# Side-chain changes in a minibinder against a HEPN domain-containing protein

The target is a HEPN domain-containing protein.

Target sequence: MEGSIEELSKYRYETSLENIADAKLMFDNGRYKNALNRAYYAIFHAIRAVCALDGFDSSKHSGVISYFNQNYVKSGVFTKELSKIIKYSSESREKADYLDFFIASKEDAEKQIEQAECFVECIGEYLAKEKIL

Starting binder: RIQLDSELRELEDGSFLVSLRTRQGREYSVESSSLAAIAKHLGFFYLEAVADRAEARGDSPEEIQRLQARNADYAARLGPRLAERLERARRAQ

Co-folded model of the target and the binder:
């Protein structure tokens, strides 16, 4: 497979959409912890789709998120609401990964899927303006 | 008094999904490889929910402590009771 930065960005965005679909499937199956995880990875891959345009990547999730916040949110490309969504989703994922007994609520899983959809839609609009989509 | 309804599903990897519903209709799920681990934490959840409701209606810290103490025996039995029900259901299949 050939990889231009444009093809990599598009692939990562498509991966984010797959994670949205997976989150909804998990939610419909009552697996709220897994739904939260899928929602997080949808957000994360959407961020990576944008970072690909700058040739940036990091082996650490925090590095990718920091780069996006600094270069795309703080700069005004995206609203600060996206940073709040990232923070909330990241905190939920950390709790779910570290706590064997994380009690996941249906209401919270539903809300975080909605926030992830909003996030991914905003990224999609940006990538369309950049002629990636 | 807050009550928890529960259902057990064994997942493909051998772990368990326990679905929880409160009397108020809120829904939760917990996944773990150990039913005992799941059951261990239900008592704490119950007492925190009791405190939350009491605080929301304006109860004083002393009233909240008394309410939690009144519910402590019930909360302590939630985990073992759930574990017994889930083990019986698992063995019956």
């Amino acid at each position: 497979m050939e990889g231009s930065i444009e093809e990599l960005s598009k692939y990562r965005y498509e991966t984010s959409l797959e994670n949205i679909a997976d989150a909804k499937l998990m939610f419909d199956n009552g697996r709220y912890k897994n739904a939260l995880n899928r929602a997080y990875y949808a957000i994360f891959h959407a961020i990576r789709a944008v970072c690909a345009l700058d040739g940036f990547d990091s082996s650490k999730h925090s590095g990718v998120i920091s780069y996006f916040n600094q270069n795309y949110v703080k700069s005004g490309v995206f609203t600060k609401e996206l940073s709040k969504i990232i923070k909330y989703s990241s905190e939920s994922r950390e709790k779910a990964d570290y706590l064997d007994f994380f009690i996941a609520s249906k209401e919270d899983a539903e809300k975080q899927i909605e926030q992830a959809e909003c996030f991914v839609e905003c990224i999609g609009e940006y990538l369309a303006k950049e002629k990636i989509l | 008094r807050i009550q928890l309804d529960s259902e057990l599903r064994e997942l493909e990897d051998g772990s368990f999904l326990v679905s929880l519903r409160t009397r108020q209709g809120r829904e939760y799920s917990v996944e773990s490889s150990s039913l005992a681990a799941i059951a261990k934490h239900l008592g704490f959840f119950y007492l925190e929910a009791v405190a939350d409701r009491a605080e929301a209606r304006g109860d004083s810290p002393e009233e909240i402590q008394r309410l939690q103490a009144r519910n402590a025996d019930y909360a302590a039995r939630l985990g073992p009771r759930l574990a017994e029900r889930l083990e019986r259901a698992r063995r019956a299949q």

Every structure and every effect on binding described here comes from computation, not from an experiment.

## Val30→Ala/Phe44→Leu/Ala83→Leu

Assume Val30→Ala/Phe44→Leu/Ala83→Leu is introduced into the starting binder. Is binding predicted to drop?

No, it is predicted to rise sharply, and this variant becomes the running best. In the binder's third strand, Ala30 lies against target Phe101 and Ile103, as valine does. Positions 44 and 83, in the first and second helices, make no lasting target contact before or after. Binder Ser32 and Ile38 now reach target Phe101, so the smaller alanine may let that ring settle closer, though none of the changes can be credited alone.

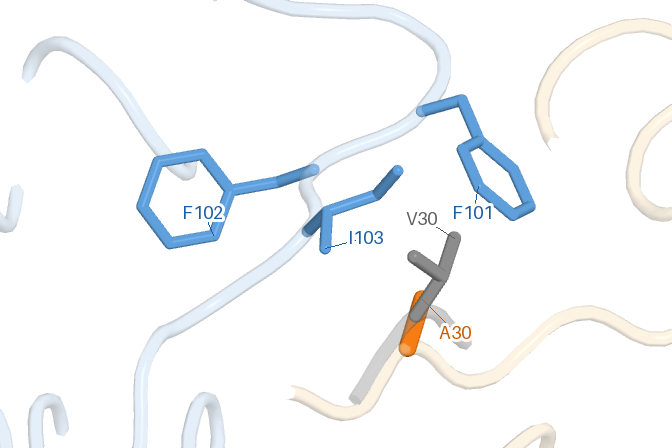
Val30→Ala beside target Phe101, Phe102 and Ile103, with the old side chain in gray, the new one in orange and the target's residues in blue. These views use one predicted model apiece and draw its polar contacts as dashes; the text follows the consensus of the predictions, so the two can differ.

## Ser29→Thr

Where does the Ser29→Thr variant stand relative to the running best?

Far behind it in predicted binding. Ser29, in the third strand, hydrogen-bonds to the backbone of target Gly30 and Tyr32, rests against Tyr32 and pairs backbone to backbone with target Ala104. With threonine, the binder cannot be placed reliably on the target. The hydroxyl remains, which suggests that this snug site has no room for the added methyl group.

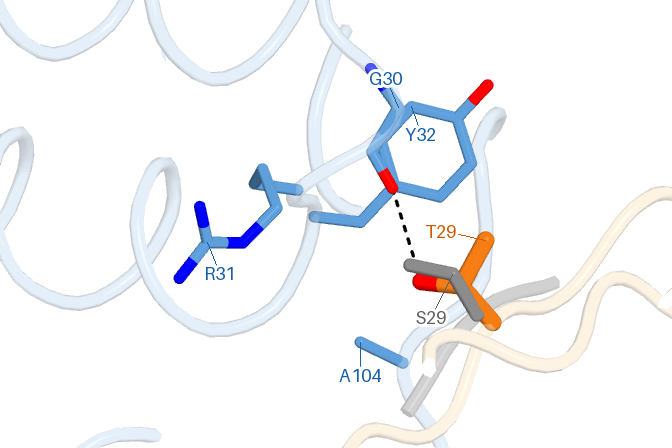
Ser29→Thr among target Gly30, Arg31, Tyr32 and Ala104.

## Leu4→Ile

Judge the Leu4→Ile variant: does binding drop?

Yes, predicted binding drops. Position 4 sits in a binder loop, where neither isomer keeps in touch with the target, so the contacts do not explain the loss.

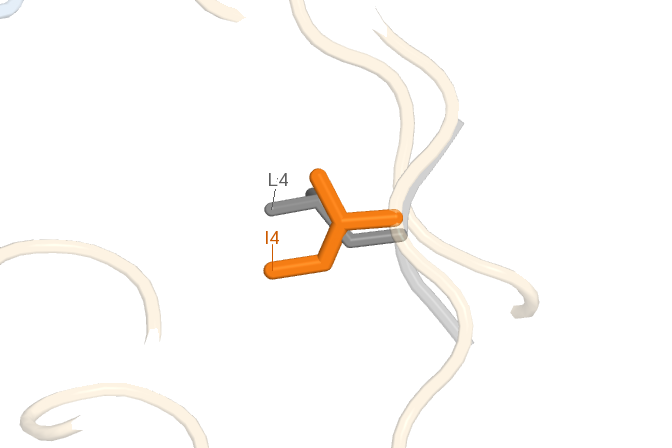
Leu4→Ile, with no target residue near enough to draw.

## Arg9→Tyr/Tyr28→His/His41→Ile

Weaker or stronger: the binder with Arg9→Tyr/Tyr28→His/His41→Ile?

Much weaker, by prediction, and no dependable complex emerges. In the running best, first-strand Arg9 hydrogen-bonds to the backbone of target Asn29, third-strand Tyr28 covers target Ile103, Ala104 and Ser105, and first-helix His41 meets target Phe101. All these sites are disturbed at once, so the blame cannot be divided.

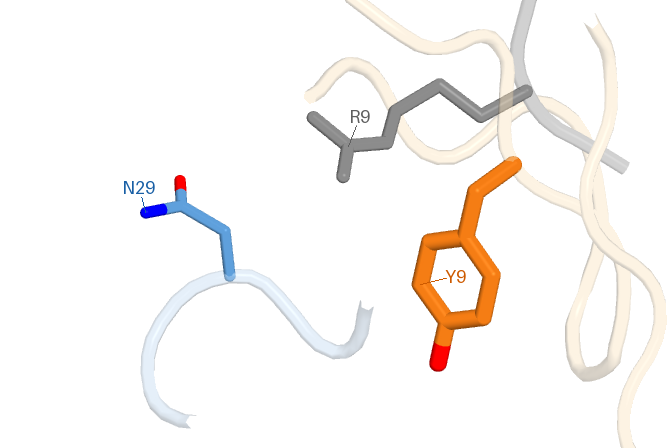
Arg9→Tyr near target Asn29, with the variant overlaid on the earlier design.

## Glu27→Asp/Ala30→Val/Glu31→Trp

What is Glu27→Asp/Ala30→Val/Glu31→Trp likely to do to binding?

It is predicted to diminish it greatly, leaving the binder's placement uncertain. Along the running best's third strand, Glu27 forms a backbone hydrogen bond and a salt bridge with target Lys106, and Ala30 touches target Phe101 and Ile103. Binder Glu31 forms a salt bridge with target Arg31 and a hydrogen bond with target Asn34. Aspartate shortens the reach of a charge, valine restores bulk and tryptophan removes a charge, and any of these could contribute.

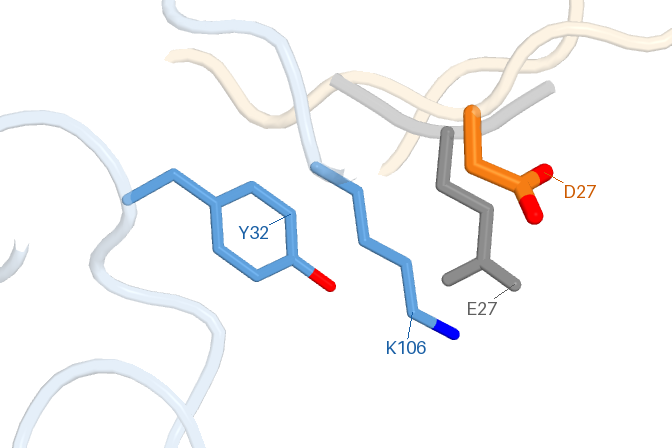
Glu27→Asp beside target Tyr32 and Lys106.

## Leu20→Phe

How does Leu20→Phe change affinity for the target?

It lowers the computed affinity a great deal. Leu20, in the second strand, only grazes target Ile103, and phenylalanine holds no persistent contact. So small a difference hardly explains the result, but the ring might disturb the binder's own packing.

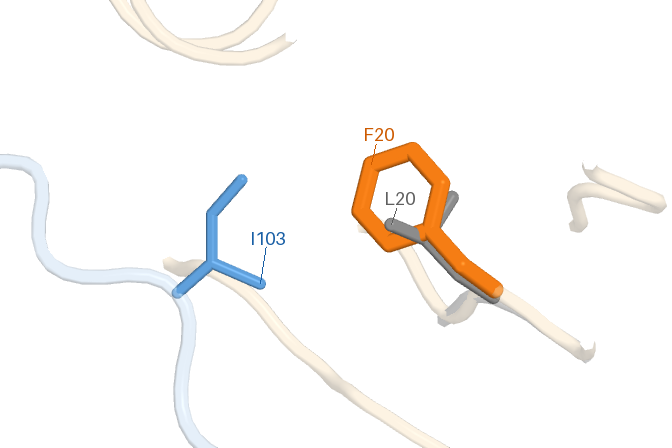
Leu20→Phe near target Ile103.

## Glu31→Ala

Suppose Glu31→Ala is introduced alone. Is binding predicted to drop?

Yes, steeply, and the complex can no longer be modelled with confidence. Alanine can supply neither the salt bridge to target Arg31 nor the side-chain hydrogen bond to target Asn34. This single change points to the glutamate as a polar anchor.

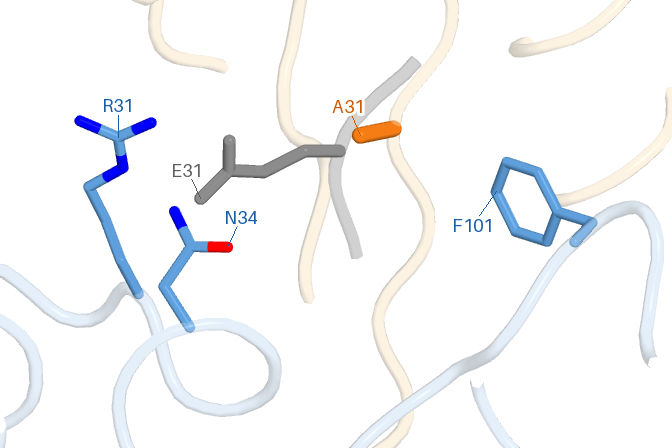
Glu31→Ala overlaid on the earlier design, with target Arg31, Asn34 and Phe101.

## His41→Tyr

Where does His41→Tyr place the binder relative to the running best?

Ahead of it in predicted binding, so the change is carried forward. Histidine touches only target Phe101, whereas tyrosine spans target Phe101, Phe102 and Ile103 and hydrogen-bonds to the Phe102 backbone. A longer aromatic side chain tipped with a hydroxyl seems well suited to a greasy loop with an accessible backbone.

Nearby contacts shift too. Binder Lys40 and Leu44 now reach target Phe101, and Leu44 also meets Ile103. Binder Ala30 loses its packing against both of those target residues, and binder Tyr28 leaves target Ala104.

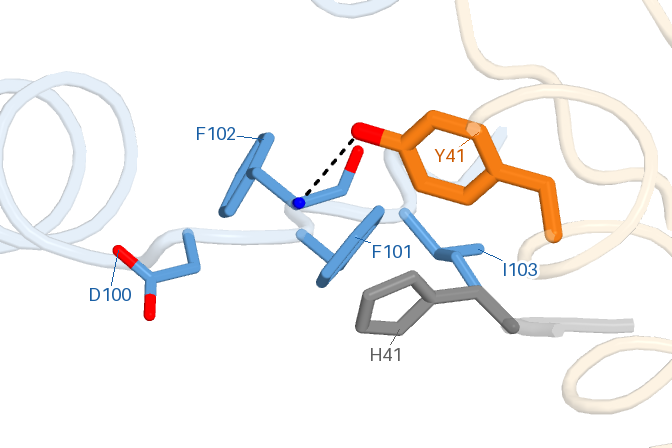
His41→Tyr beside target Asp100, Phe101, Phe102 and Ile103.

## Leu44→Arg

Judge the Leu44→Arg variant: does binding fall?

Yes, modelled binding falls a long way. Leucine lies against target Phe101 and Ile103, while arginine finds no stable partner on the target. Binder Tyr41 loses its hydrogen bond and its contact with target Ile103, and binder Lys40 leaves target Phe101, although binder Tyr28 and Ala30 regain their earlier packing. A charged group probably sits poorly on this hydrophobic patch.

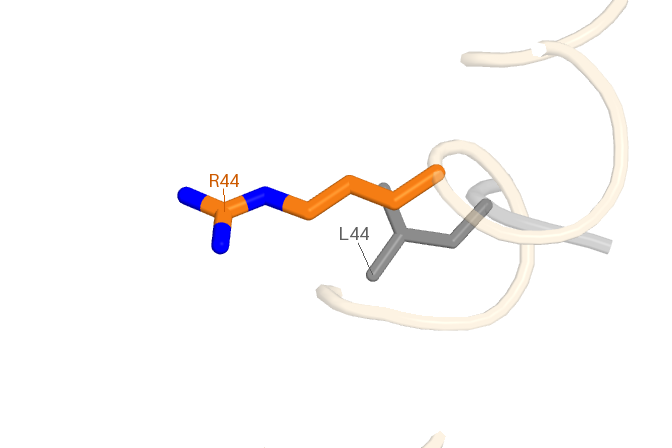
Leu44→Arg, with the old binder overlaid on the new pose and no target residue near enough to draw.

## Arg9→Ala/Tyr28→Ile/Tyr41→Leu

Weaker or stronger: the binder with Arg9→Ala/Tyr28→Ile/Tyr41→Leu?

It is predicted to be much weaker, with no trustworthy bound arrangement. Alanine lacks arginine's reach to the backbone of target Asn29. Isoleucine replaces the flat ring over target Ile103 and Ser105, and leucine has no hydroxyl to offer the backbone of target Phe102. Each is a plausible cost, but this variant does not separate them.

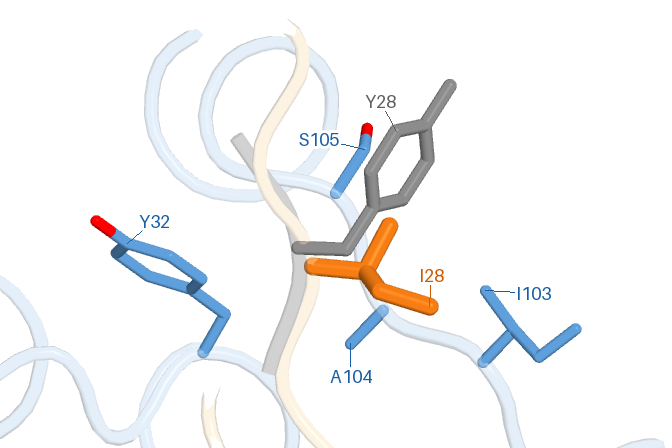
Tyr28→Ile beside target Tyr32, Ile103, Ala104 and Ser105.

## Tyr28→Trp/Ala30→Leu/Glu31→Asp

What is Tyr28→Trp/Ala30→Leu/Glu31→Asp likely to do to binding?

It is expected to weaken it severely, and the binder finds no convincing position. In the running best, Tyr28 rests on target Ile103 and Ser105, Ala30 just brushes target Phe102, and Glu31 pairs with target Arg31. Each change keeps the broad chemistry but alters size, so crowding at 28 or 30 and a shorter reach at 31 are all possible causes.

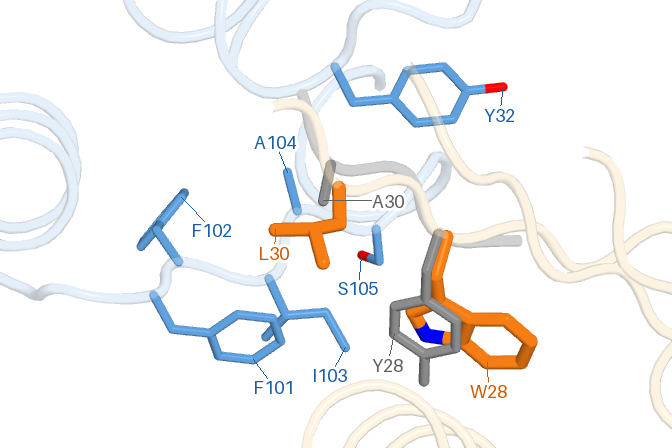
Tyr28→Trp/Ala30→Leu with target Tyr32 and the stretch from Phe101 to Ser105.

## Arg9→Ile

How does Arg9→Ile change affinity?

It lowers predicted affinity substantially. The hydrogen bond to the backbone of target Asn29 disappears, and isoleucine makes no lasting contact in its place. Farther away, binder Tyr41 loses its bond to target Phe102 and its packing with Ile103, and binder Lys40 parts from target Phe101. Arg9 may therefore help set how the whole binder sits.

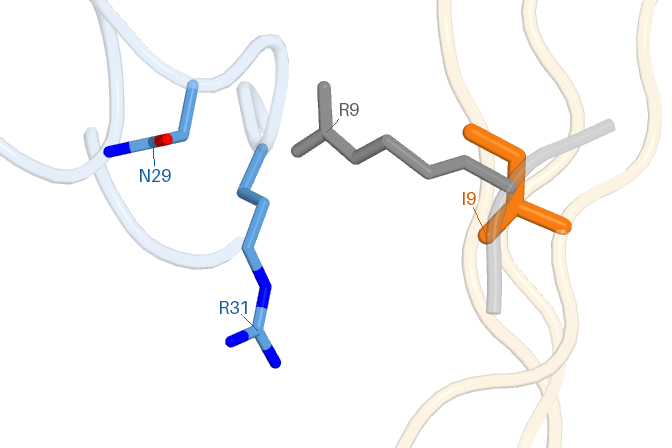
Arg9→Ile near target Asn29 and Arg31.

## Glu48→Ile

Assume Glu48→Ile is introduced. Is binding predicted to drop?

No, it is predicted to rise, and this variant becomes the running best. Glutamate at this first-helix position has no steady partner on the target, whereas isoleucine settles against target Ile103. Binder Leu44 gives up its contact with target Phe101, but the added hydrophobic cover around Ile103 appears to outweigh that.

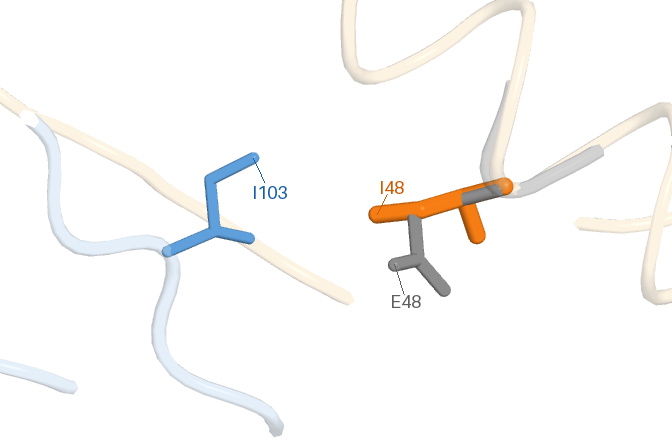
Glu48→Ile beside target Ile103.

## Phe45→Ile

Where does the Phe45→Ile variant stand against the running best?

Far behind it in computed binding. Both side chains reach from the first helix to target Ile103, and binder Leu44 even regains target Phe101, so the contacts alone do not account for the loss. The broad phenyl ring may fill space that isoleucine leaves empty.

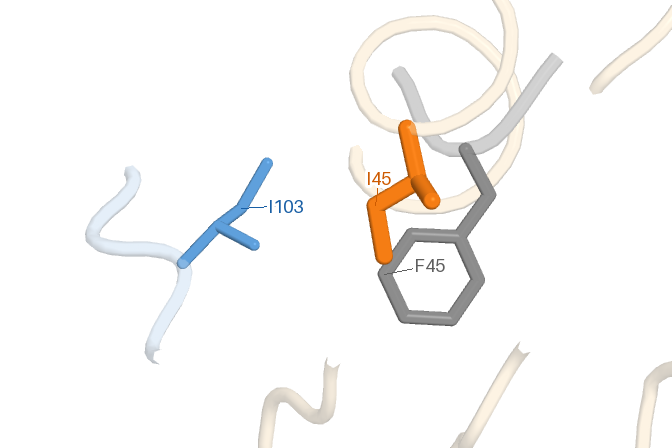
Phe45→Ile beside target Ile103.

## Tyr28→Phe

Judge the Tyr28→Phe variant: does binding drop?

No, predicted binding holds about steady, and the running best keeps tyrosine. Either ring lies over target Ile103 and Ser105, suggesting that the hydroxyl adds little here.

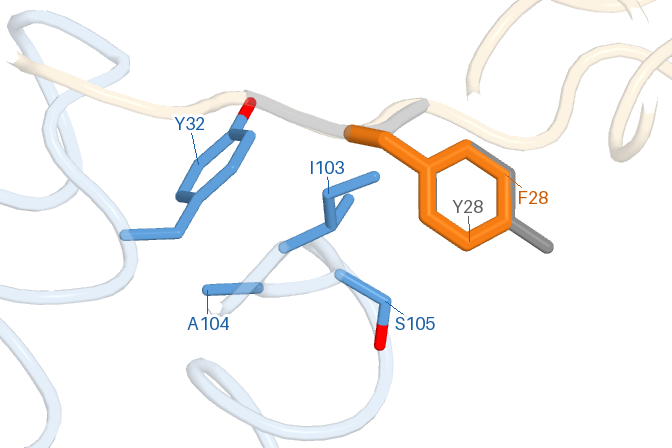
Tyr28→Phe with target Tyr32, Ile103, Ala104 and Ser105.

## Glu27→Ala/Tyr41→Arg/Phe45→Val

Weaker or stronger: the binder with Glu27→Ala/Tyr41→Arg/Phe45→Val?

Much weaker, as modelled. Ala27 keeps the backbone bond and packing with target Lys106 but loses the salt bridge. Arg41 still touches target Phe101 and Ile103 and bonds to the Phe102 backbone, though it no longer packs against Phe102. Val45 meets target Ile103 with a smaller side chain, and binder Leu17 loses touch with target Arg31. Many contacts survive, and the decline cannot be assigned to any one change.

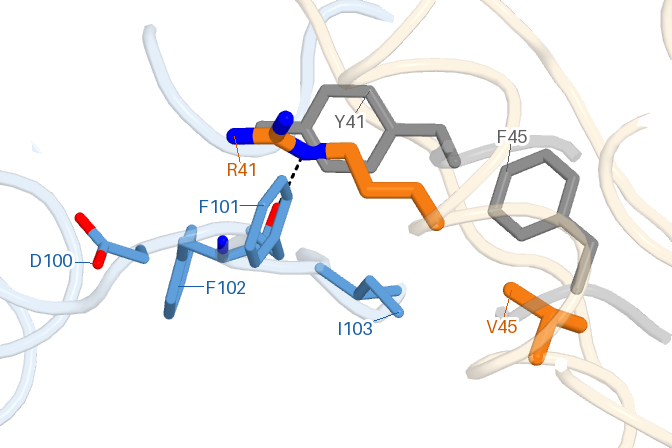
Tyr41→Arg/Phe45→Val beside target Asp100, Phe101, Phe102 and Ile103.

## Glu31→Lys/Lys40→Arg/Phe45→Arg

What is Glu31→Lys/Lys40→Arg/Phe45→Arg likely to do to binding?

It is predicted to reduce it sharply, with no reliable complex. Lys31 reverses the charge that pairs with target Arg31, Arg40 replaces the lysine lying against target Phe101, and Arg45 puts a charge where a ring meets target Ile103. The changes at 31 and 45 look the most disruptive chemically, but neither is tested alone.

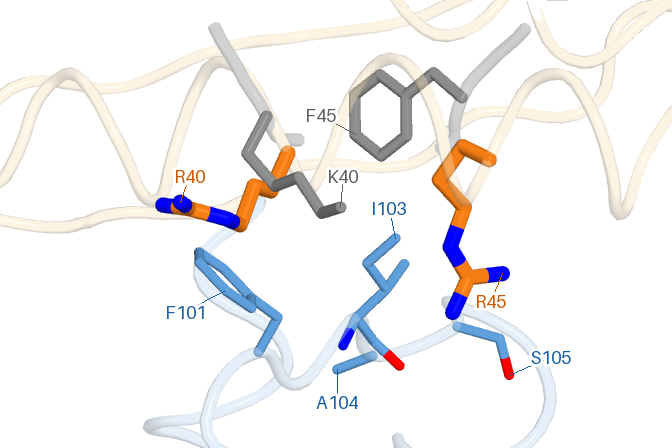
Lys40→Arg/Phe45→Arg overlaid on the earlier design, with target Phe101, Ile103, Ala104 and Ser105.

## Which design comes out on top?

The overall best carries Val30→Ala/His41→Tyr/Phe44→Leu/Glu48→Ile/Ala83→Leu. It is predicted to bind far better than the starting binder, and its interface is modelled with confidence.

Final sequence: RIQLDSELRELEDGSFLVSLRTRQGREYSAESSSLAAIAKYLGLFYLIAVADRAEARGDSPEEIQRLQARNADYAARLGPRLLERLERARRAQ

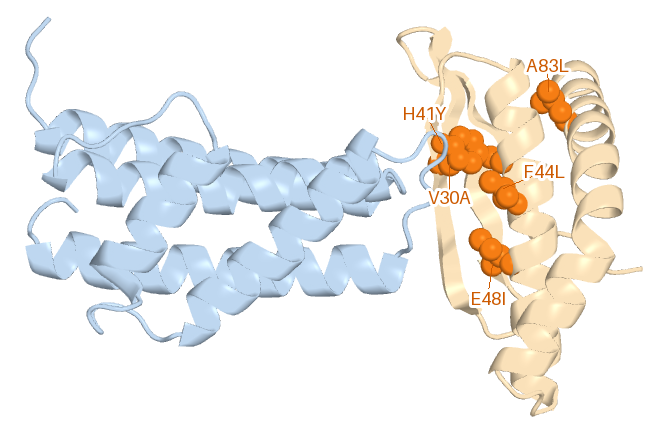
The whole final complex, with the target in pale blue, the binder in pale orange and the side chains that differ from the start as orange spheres.

## What does this target want from a binder?

The predictions favor a strand that pairs with the target backbone at Ala104 and Lys106, supported by well-matched polar side chains. On the binder, that means a small serine at 29, glutamate at 31 for target Arg31 and Asn34, and arginine at 9 for the backbone of target Asn29. Binder Glu27 adds a salt bridge to target Lys106, though its worth is not isolated.

They also favor aromatic and hydrophobic cover for the target loop from Phe101 to Ile103. The binder supplies it with tyrosine at 41, which also bonds to the loop's backbone, leucine at 44, phenylalanine at 45, isoleucine at 48, and tyrosine or phenylalanine at 28. Alanine at 30 belongs to the best design but is tested only alongside other changes.

The predictions disfavor threonine at binder position 29, loss of Glu31 or Arg9, arginine at 44 and isoleucine in place of the ring at 45. They also favor keeping binder Leu4 and Leu20, where even hydrophobic replacements cost predicted binding despite little or no contact with the target.